Antibody Fv variants against the HPr domain of multiphosphoryl transfer protein

The target is the HPr domain of multiphosphoryl transfer protein from Escherichia coli O157:H7.

Target sequence: VLSAEFVVRNEHGLHARPGTMLVNTIKQFNSDITVTNLDGTGKPANGRSLMKVVALGVKKGHRLRFTAQGADAEQALKAIGDAIAAGLGEG

Starting binder, with heavy (HC) and light (LC) chains each numbered sequentially: VH: QVQLVQSGAEVKKPGASVKVSCKASGYNFLDYDIHWVRQAPGQGLEWMGYIFPLNGQTKYHQNFKDRVTMTRDTSISTAYMELSRLRSDDTAVYYCARLTILVGYRPPESYWGQGTTVTVSS VL: DIVMSQSPSSLSASVGDRVTITCKSSQSLLSSVFKINFLAWYQQKPGKSPKLLIYWADKRASGVPDRFSGSGSGTDFTLTISSLQPEDFATYYCQQSRNGYTFGQGTKLEIK

This is the structural model for those sequences.
């Protein structure tokens, strides 16, 4: 599968507002997307579930690993990376 | 510390099957493909396929598609490769490896098991 | 399936020499989305598992000396060792990860 890793730089981590932005970005694509907090429990979560994404406990500086399976996997991971780099609405 | 520890050497007769195990530790087993790569004596590396442990999906190289089965047991973080209808030219060292396609912040890494020697002889 | 072809199959060179190994893929390895090539180079010494040298065609892996460099894009790729050292005596493989994970046949580097 294709994967990518990005660092969250949001001052208050991936709380409901930036979590919603991330989930909405993922929902634009058909690929199956998982997200894992490499600095947390390490358990993968469904990227389309806001509750599971917020439950990852992502803090500033945490590394997130995404996996993507599907025809638009490259586009999805690119969009996710760009959204994270832009601050997920908290620029 | 990522580790991949493989089962011990095997001696098999033509027509038999072999099942090699690969126990993973030091990372989340579900999130990374486990690849199987073999190397016959004096020969190059030959990619056989991978399994994605989260959902059990596999991709096999066409040369092995009809004879290889890759499985996993998520409760013990272990991947398996079974090769059936063995021939003498299946004599090789069989490696499991974590060979991740990775884009973004952190560079990809590769981790290899110690290899399992399989000898096929009459 | 993407076929990888390496050249040469074997090579003899002296310490201090510049060495070039080429690799050609049957299909483009360039991602138009990420602007990277899904091409890696591995070093393997006798009795050892392979070691990643180069990823994304031209990036050195951690701990790899700067005498190793990779170049190329699309279907044609090159590994260069700028000043050969005694410890560089090994077999080198290119590997694509665009579709499957196929390896070139290898280039055995012998130091004369």
């Amino acid at each position: 599968v294709l994967s990518a890793e990005f660092v969250v730089r949001n001052e208050h981590g991936l709380h409901a507002r930036p979590g919603t932005m991330l989930v909405n970005t993922i929902k634009q694509f058909n690929s199956d997307i998982t997200v894992t907090n490499l600095d947390g429990t390490g358990k993968p979560a469904n990227g389309r579930s806001l509750m599971k994404v917020v439950a990852l406990g992502v803090k500033k500086g945490h590394r997130l690993r995404f996996t993507a399976q599907g025809a638009d996997a490259e586009q999805a991971l690119k969009a996710i990376g760009d959204a994270i780099a832009a601050g997920l609405g908290e620029g | 510390q990522v580790q991949l520890v493989q089962s011990g050497a095997e001696v098999k007769k033509p027509g038999a099957s072999v099942k090699v195990s690969c126990k993973a530790s030091g990372y989340n087993f579900l999130d990374y493909d486990i690849h199987w790569v073999r190397q016959a004596p004096g020969q190059g590396l030959e990619w056989m396929g991978y399994i994605f442990p989260l959902n059990g999906q596999t991709k096999y190289h066409q040369n092995f598609k009809d004879r290889v089965t890759m499985t996993r047991d998520t409760s013990i973080s272990t991947a398996y490769m079974e090769l059936s209808r063995l021939r003498s030219d299946d004599t090789a060292v069989y490696y499991c490896a974590r060979l991740t396609i990775l884009v973004g912040y952190r560079p990809p890494e590769s981790y290899w098991g110690q290899g399992t020697t399989v000898t096929v002889s009459s | 399936d993407i076929v990888m072809s390496q050249s040469p199959s074997s090579l003899s060179a002296s310490v201090g020499d510049r060495v070039t190994i080429t690799c050609k893929s049957s299909q483009s390895l360039l991602s138009s989305v990420f602007k990277i090539n899904f091409l890696a180079w591995y070093q393997q010494k006798p009795g050892k598992s392979p070691k990643l040298l180069i990823y994304w065609a031209d990036k050195r892996a951690s701990g790899v000396p700067d005498r190793f460099s990779g170049s190329g894009s699309g279907t044609d790729f090159t590994l260069t060792i700028s000043s050969l050292q005694p410890e560089d005596f090994a077999t080198y493989y290119c590997q694509q990860s665009r579709n499957g994970y196929t390896f070139g046949q290898g280039t055995k580097l012998e130091i004369k």

All structures and outcomes here are computed predictions, unverified by measurement.

Up, down, or flat: how does HC Y32I affect predicted binding?

Result: Flat, so the starting design remains the current lead. In CDR-H1, isoleucine rests against target Arg65 as tyrosine does, suggesting that this contact needs no aromatic ring.

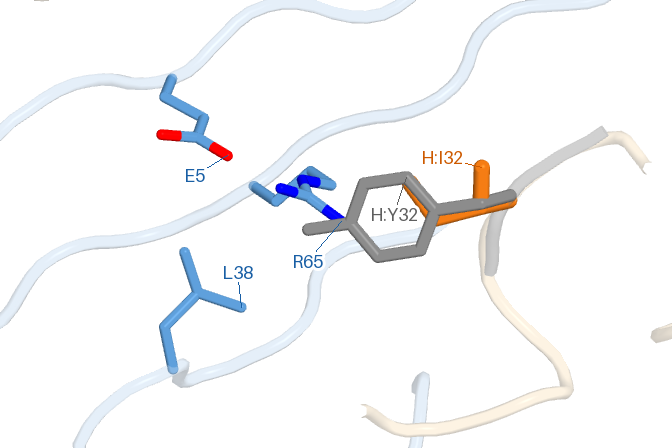
HC Y32I near target Glu5, Leu38 and Arg65, with the old side chain gray, the new one orange and target residues blue. The close-ups each come from a single predicted structure, whose polar contacts are dashed; the text counts only contacts that most of the models share.

Is LC V33I predicted to weaken or strengthen the binder's grip?

Result: Neither. LC Val33 in CDR-L1 lies against a target helix at Glu74 and Lys78. The larger isoleucine also reaches target Gln75, without evident benefit.

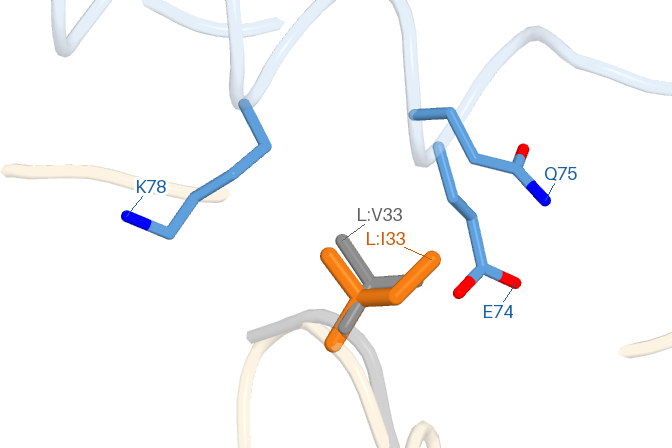
LC V33I beside target Glu74, Gln75 and Lys78.

Does HC F52Y with HC T100E reduce predicted affinity?

Result: No, it raises it greatly, and this variant becomes the current lead. In CDR-H2, HC Tyr52 keeps phenylalanine's contacts with target Val1, Thr67 and Gln69 and adds a hydrogen bond to Thr67. In CDR-H3, HC Thr100 only grazes the target, whereas glutamate forms a salt bridge with target Arg65, despite the like charge of target Glu5 nearby. Both new bonds plausibly help, but neither substitution is tested alone.

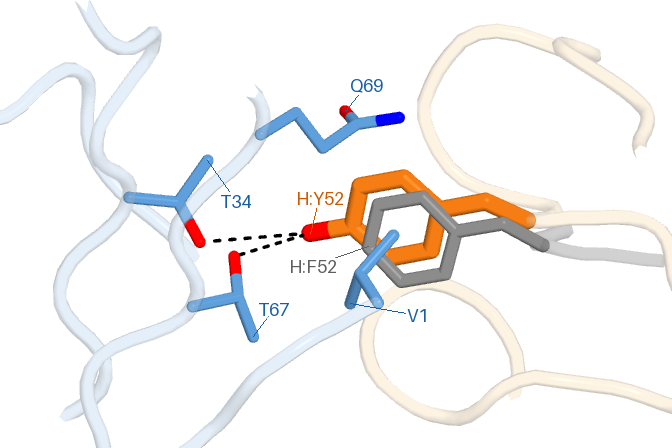
HC F52Y among target Val1, Thr34, Thr67 and Gln69.

Is HC D31T expected to bind better or worse than the current lead?

Result: Better, and it is carried forward. This CDR-H1 position trades a hydrogen bond to target Thr36 for packing against target Pro44, while its backbone still bonds to target Arg65. Threonine's methyl group may suit the nonpolar proline ring better than a carboxylate does.

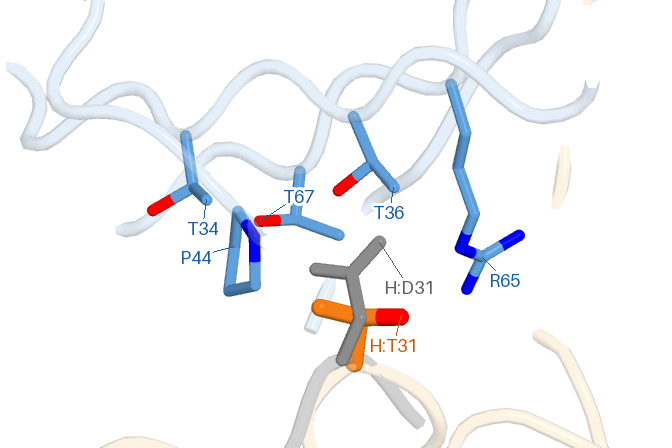
HC D31T near target Thr36, Pro44 and Arg65.

Does HC N28T with HC L102S strengthen, weaken or preserve modelled binding?

Result: Preserves it, and neither is kept. HC Thr28 in CDR-H1 retains asparagine's hydrogen bond to the backbone of target Gly42. HC Ser102 in CDR-H3 gives up leucine's packing against target Ser3 and Ala4, which appears dispensable here.

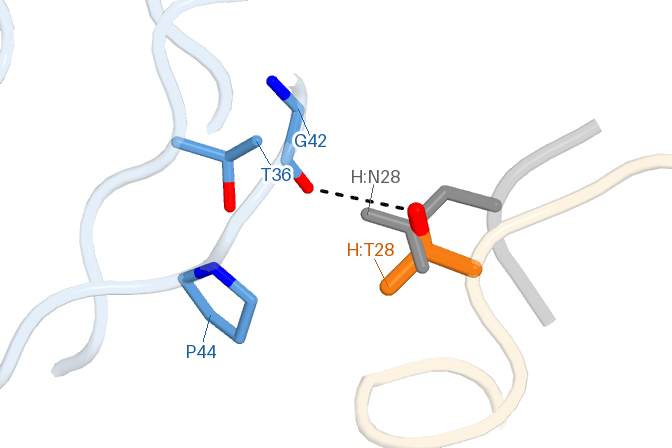
HC N28T near target Thr36, Gly42 and Pro44.

Up, down, or flat: where does LC F38Y take predicted binding?

Result: Flat, so phenylalanine stays. This CDR-L1 ring exchanges contact with target Leu2 for packing and a hydrogen bond with target Glu74, apparently an even trade.

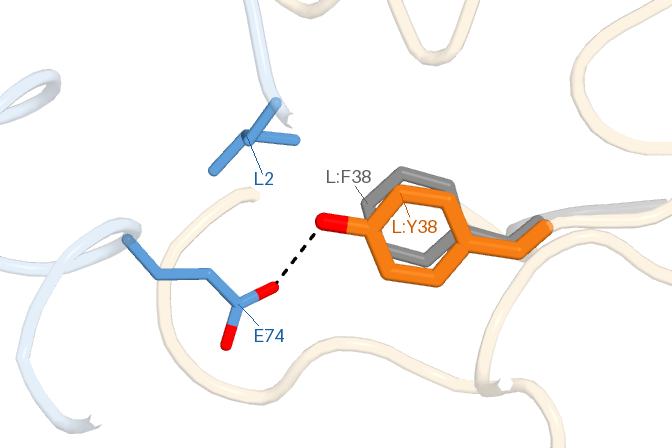
LC F38Y with target Leu2 and Glu74.

Does HC L102T with LC V33I weaken or strengthen the modelled grip?

Result: Neither, and the current lead stands. HC Thr102 only brushes target Leu2 and Ser3, losing leucine's packing, while neighbouring HC Val103 gains contact with target Leu2 and Leu77. LC Ile33 meets target Glu74, Gln75 and Lys78, as valine already does in the current lead.

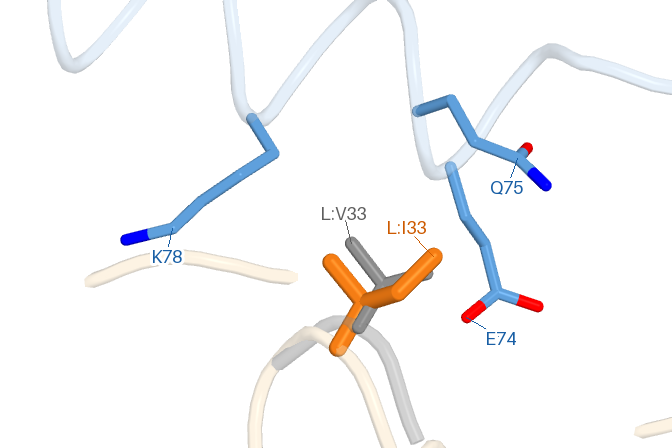
LC V33I near target Glu74, Gln75 and Lys78.

Does HC R106A with LC V33I reduce computed affinity?

Result: No, it leaves it about level, and neither is adopted. In CDR-H3, alanine still touches target Glu5 but loses arginine's salt bridge to it. It also removes a positive charge near target Arg65, so the effects may cancel. LC Ile33 keeps valine's contacts.

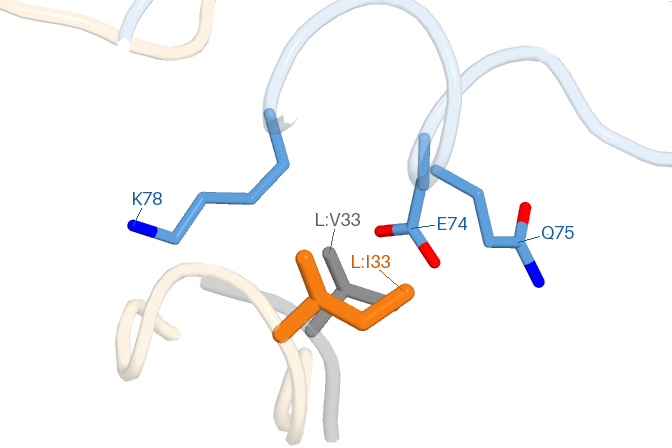
LC V33I with target Glu74, Gln75 and Lys78.

Is LC V33I alone now predicted to bind better or worse than the current lead?

Result: Neither; it is about the same. Both side chains meet the same three residues of the target helix, so the extra carbon seems to add little.

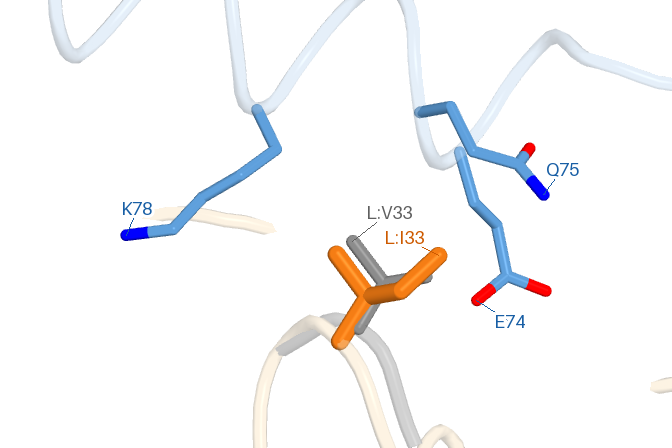
Target Glu74, Gln75 and Lys78 around LC V33I.

Do HC Q57N, HC L102T and LC V33I together strengthen, weaken or preserve binding?

Result: They preserve it, by this prediction, and none is retained. In CDR-H2, the shorter amide of HC Asn57 still hydrogen-bonds to target Gln69. HC Thr102 again sheds leucine's packing, and LC Ile33 matches valine's contacts.

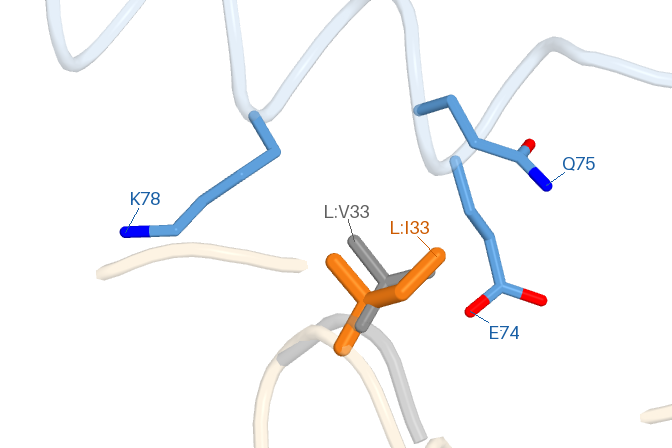
LC V33I alongside target Glu74, Gln75 and Lys78.

Up, down, or flat: how does HC N28T alone affect computed binding?

Result: Flat, so asparagine stays. Either side chain hydrogen-bonds to the target's loop backbone at Gly42, suggesting that a hydroxyl can stand in for the amide.

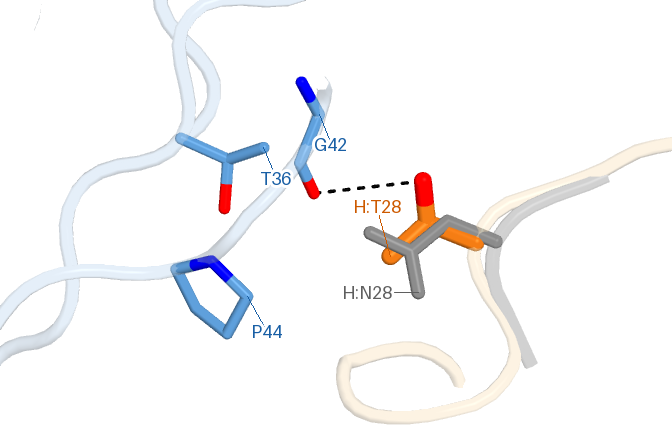
HC N28T beside target Thr36, Gly42 and Pro44.

Does combining HC L102T, HC R106A and LC V33I weaken or strengthen the predicted grip?

Result: Strengthens it slightly, and all three enter the current lead. HC Ala106 loses both the salt bridge to target Glu5 and the like-charge pairing with target Arg65. HC Thr102 makes less contact than leucine, HC Val103 gains target Leu2 and Leu77, and LC Ile33 stays on the helix. These changes also occur in the flat variants carrying subsets of the three, so the contacts do not explain the small gain.

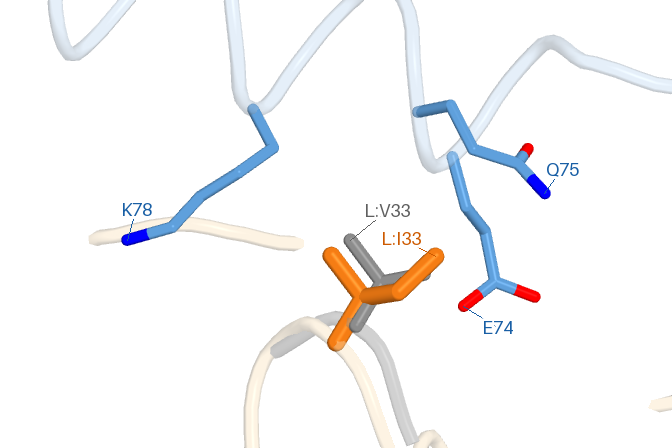
LC V33I next to target Glu74, Gln75 and Lys78.

Does HC Y32Q with HC I101Q reduce expected affinity?

Result: No, it stays much the same, and neither is kept. HC Gln32 replaces tyrosine's packing against target Arg65 with a hydrogen bond. In CDR-H3, HC Gln101 keeps isoleucine's contact with target Leu2 and its backbone-to-backbone bond with target Ser3, which requires no particular side chain.

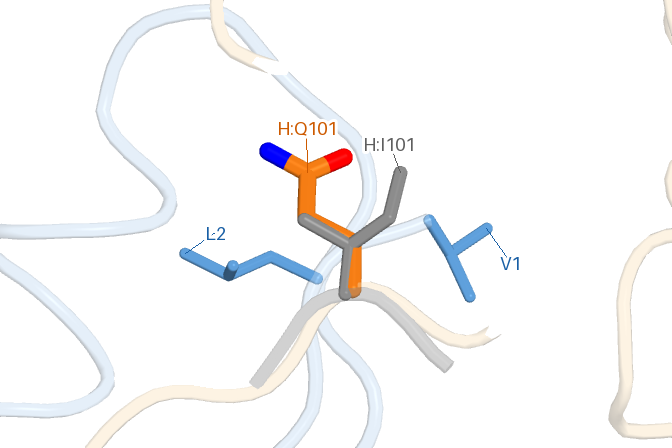
HC I101Q near target Val1 and Leu2.

Is LC I33T predicted to bind better or worse than the current lead?

Result: About the same, so isoleucine remains. The smaller, more polar threonine loses target Gln75 but still meets Glu74 and Lys78. All three beta-branched side chains seem adequate here.

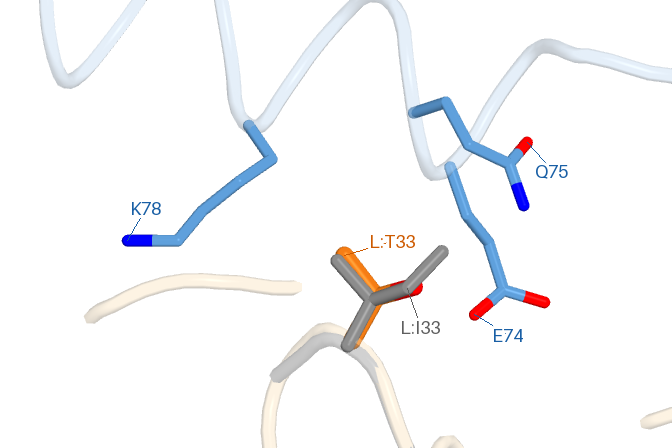
LC I33T beside target Glu74, Gln75 and Lys78.

Does HC N28V strengthen, weaken or preserve modelled binding?

Result: Preserves it, leaving the current lead in place. Valine's side chain cannot hydrogen-bond to target Gly42 and leans against it instead, so that bond appears replaceable.

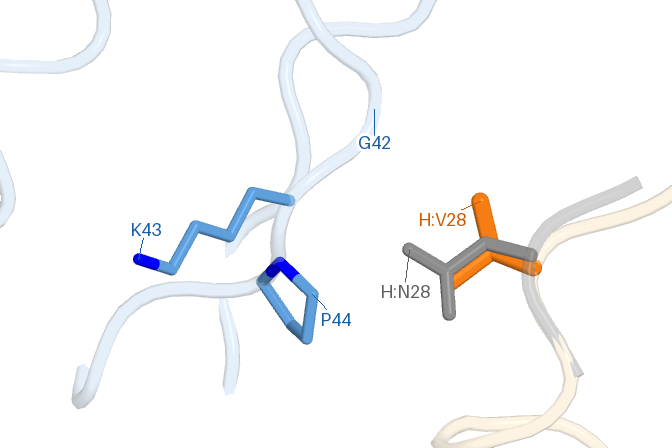
HC N28V near target Gly42, Lys43 and Pro44.

Up, down, or flat: what does HC T102N do to predicted binding?

Result: Flat, and threonine stays. Both residues merely skim target Leu2 and Ser3, probably leaving little to gain or lose.

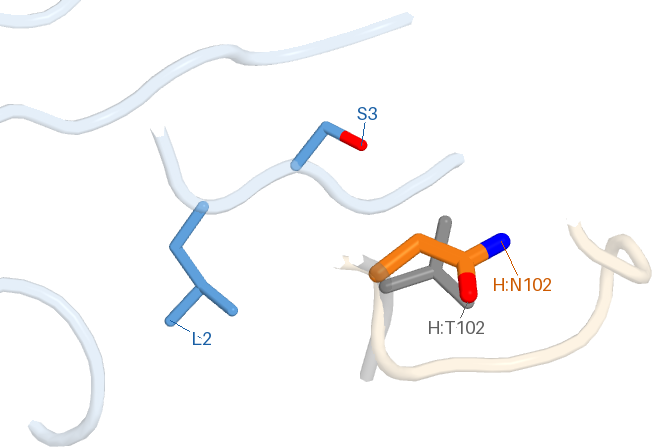
HC T102N with target Leu2 and Ser3.

Does HC Y50L with HC L54S weaken or strengthen the computed grip?

Result: Weakens it, and both CDR-H2 substitutions are dropped. HC Leu50 loses tyrosine's faint contact with target Val1. HC Ser54 meets target Pro44, whereas leucine grazes target Thr34. Meanwhile, HC Thr31 loses its Pro44 packing and its side-chain bond to target Arg65. The pair may unsettle neighbouring CDR-H1, though neither substitution can be singled out.

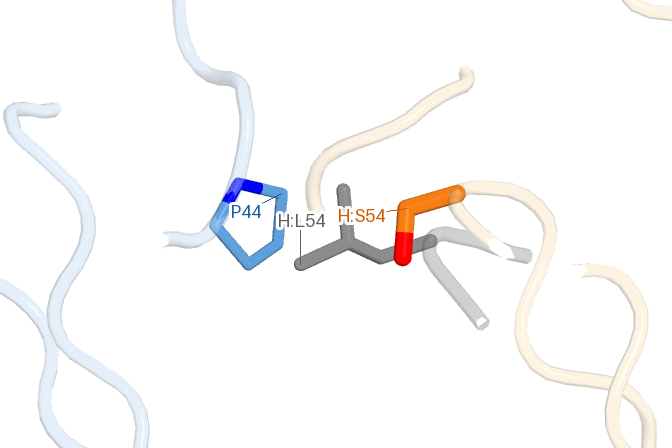
HC L54S near target Pro44, with the old binder overlaid on the new pose.

Does HC Y32A reduce predicted affinity?

Result: Yes, it reduces it, so tyrosine stays. Alanine scarcely reaches target Arg65. Tyrosine, isoleucine and glutamine all engage that arginine, suggesting that reach matters more here than any one chemistry.

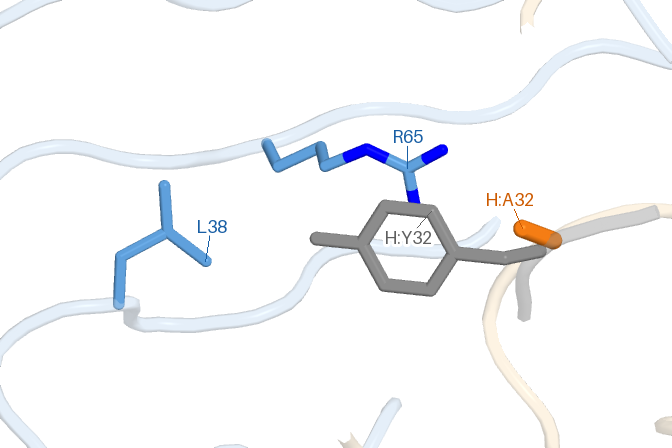
HC Y32A near target Leu38 and Arg65.

The best design overall carries HC D31T, F52Y, T100E, L102T and R106A with LC V33I. It is predicted to bind far better than the start, and its interface is modelled with confidence.

Final sequence: VH: QVQLVQSGAEVKKPGASVKVSCKASGYNFLTYDIHWVRQAPGQGLEWMGYIYPLNGQTKYHQNFKDRVTMTRDTSISTAYMELSRLRSDDTAVYYCARLEITVGYAPPESYWGQGTTVTVSS VL: DIVMSQSPSSLSASVGDRVTITCKSSQSLLSSIFKINFLAWYQQKPGKSPKLLIYWADKRASGVPDRFSGSGSGTDFTLTISSLQPEDFATYYCQQSRNGYTFGQGTKLEIK

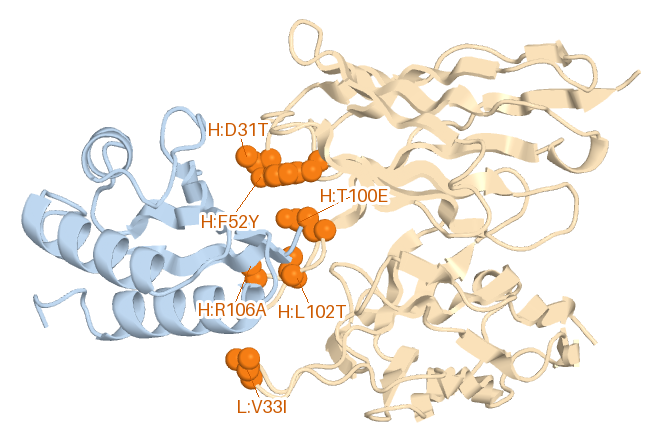
The final complex, with the target pale blue, the binder pale orange and substituted side chains as orange spheres.

The predictions favor a binder that surrounds target Arg65, with threonine at HC 31 also meeting target Pro44 and a side chain at HC 32 long enough to reach the arginine. The largest gain comes from pairing an acidic residue at HC 100, opposite Arg65, with tyrosine at HC 52, bonded to target Thr67.

Elsewhere, the backbones of HC 101 and 103 pair with target Ser3, HC Asp33 holds target Val1, and amides at HC 55 and 57 bond to target Gln69. LC Ser31, Phe34 and Arg98 engage the target helix around Glu74. Most of these positions are never varied, so their importance is inferred from contacts alone.

HC 28, HC 102, LC 33 and LC 38 tolerate the replacements tried, and the salt bridge from HC 106 appears optional. The predictions argue against alanine at HC 32 and against combining leucine at HC 50 with serine at HC 54.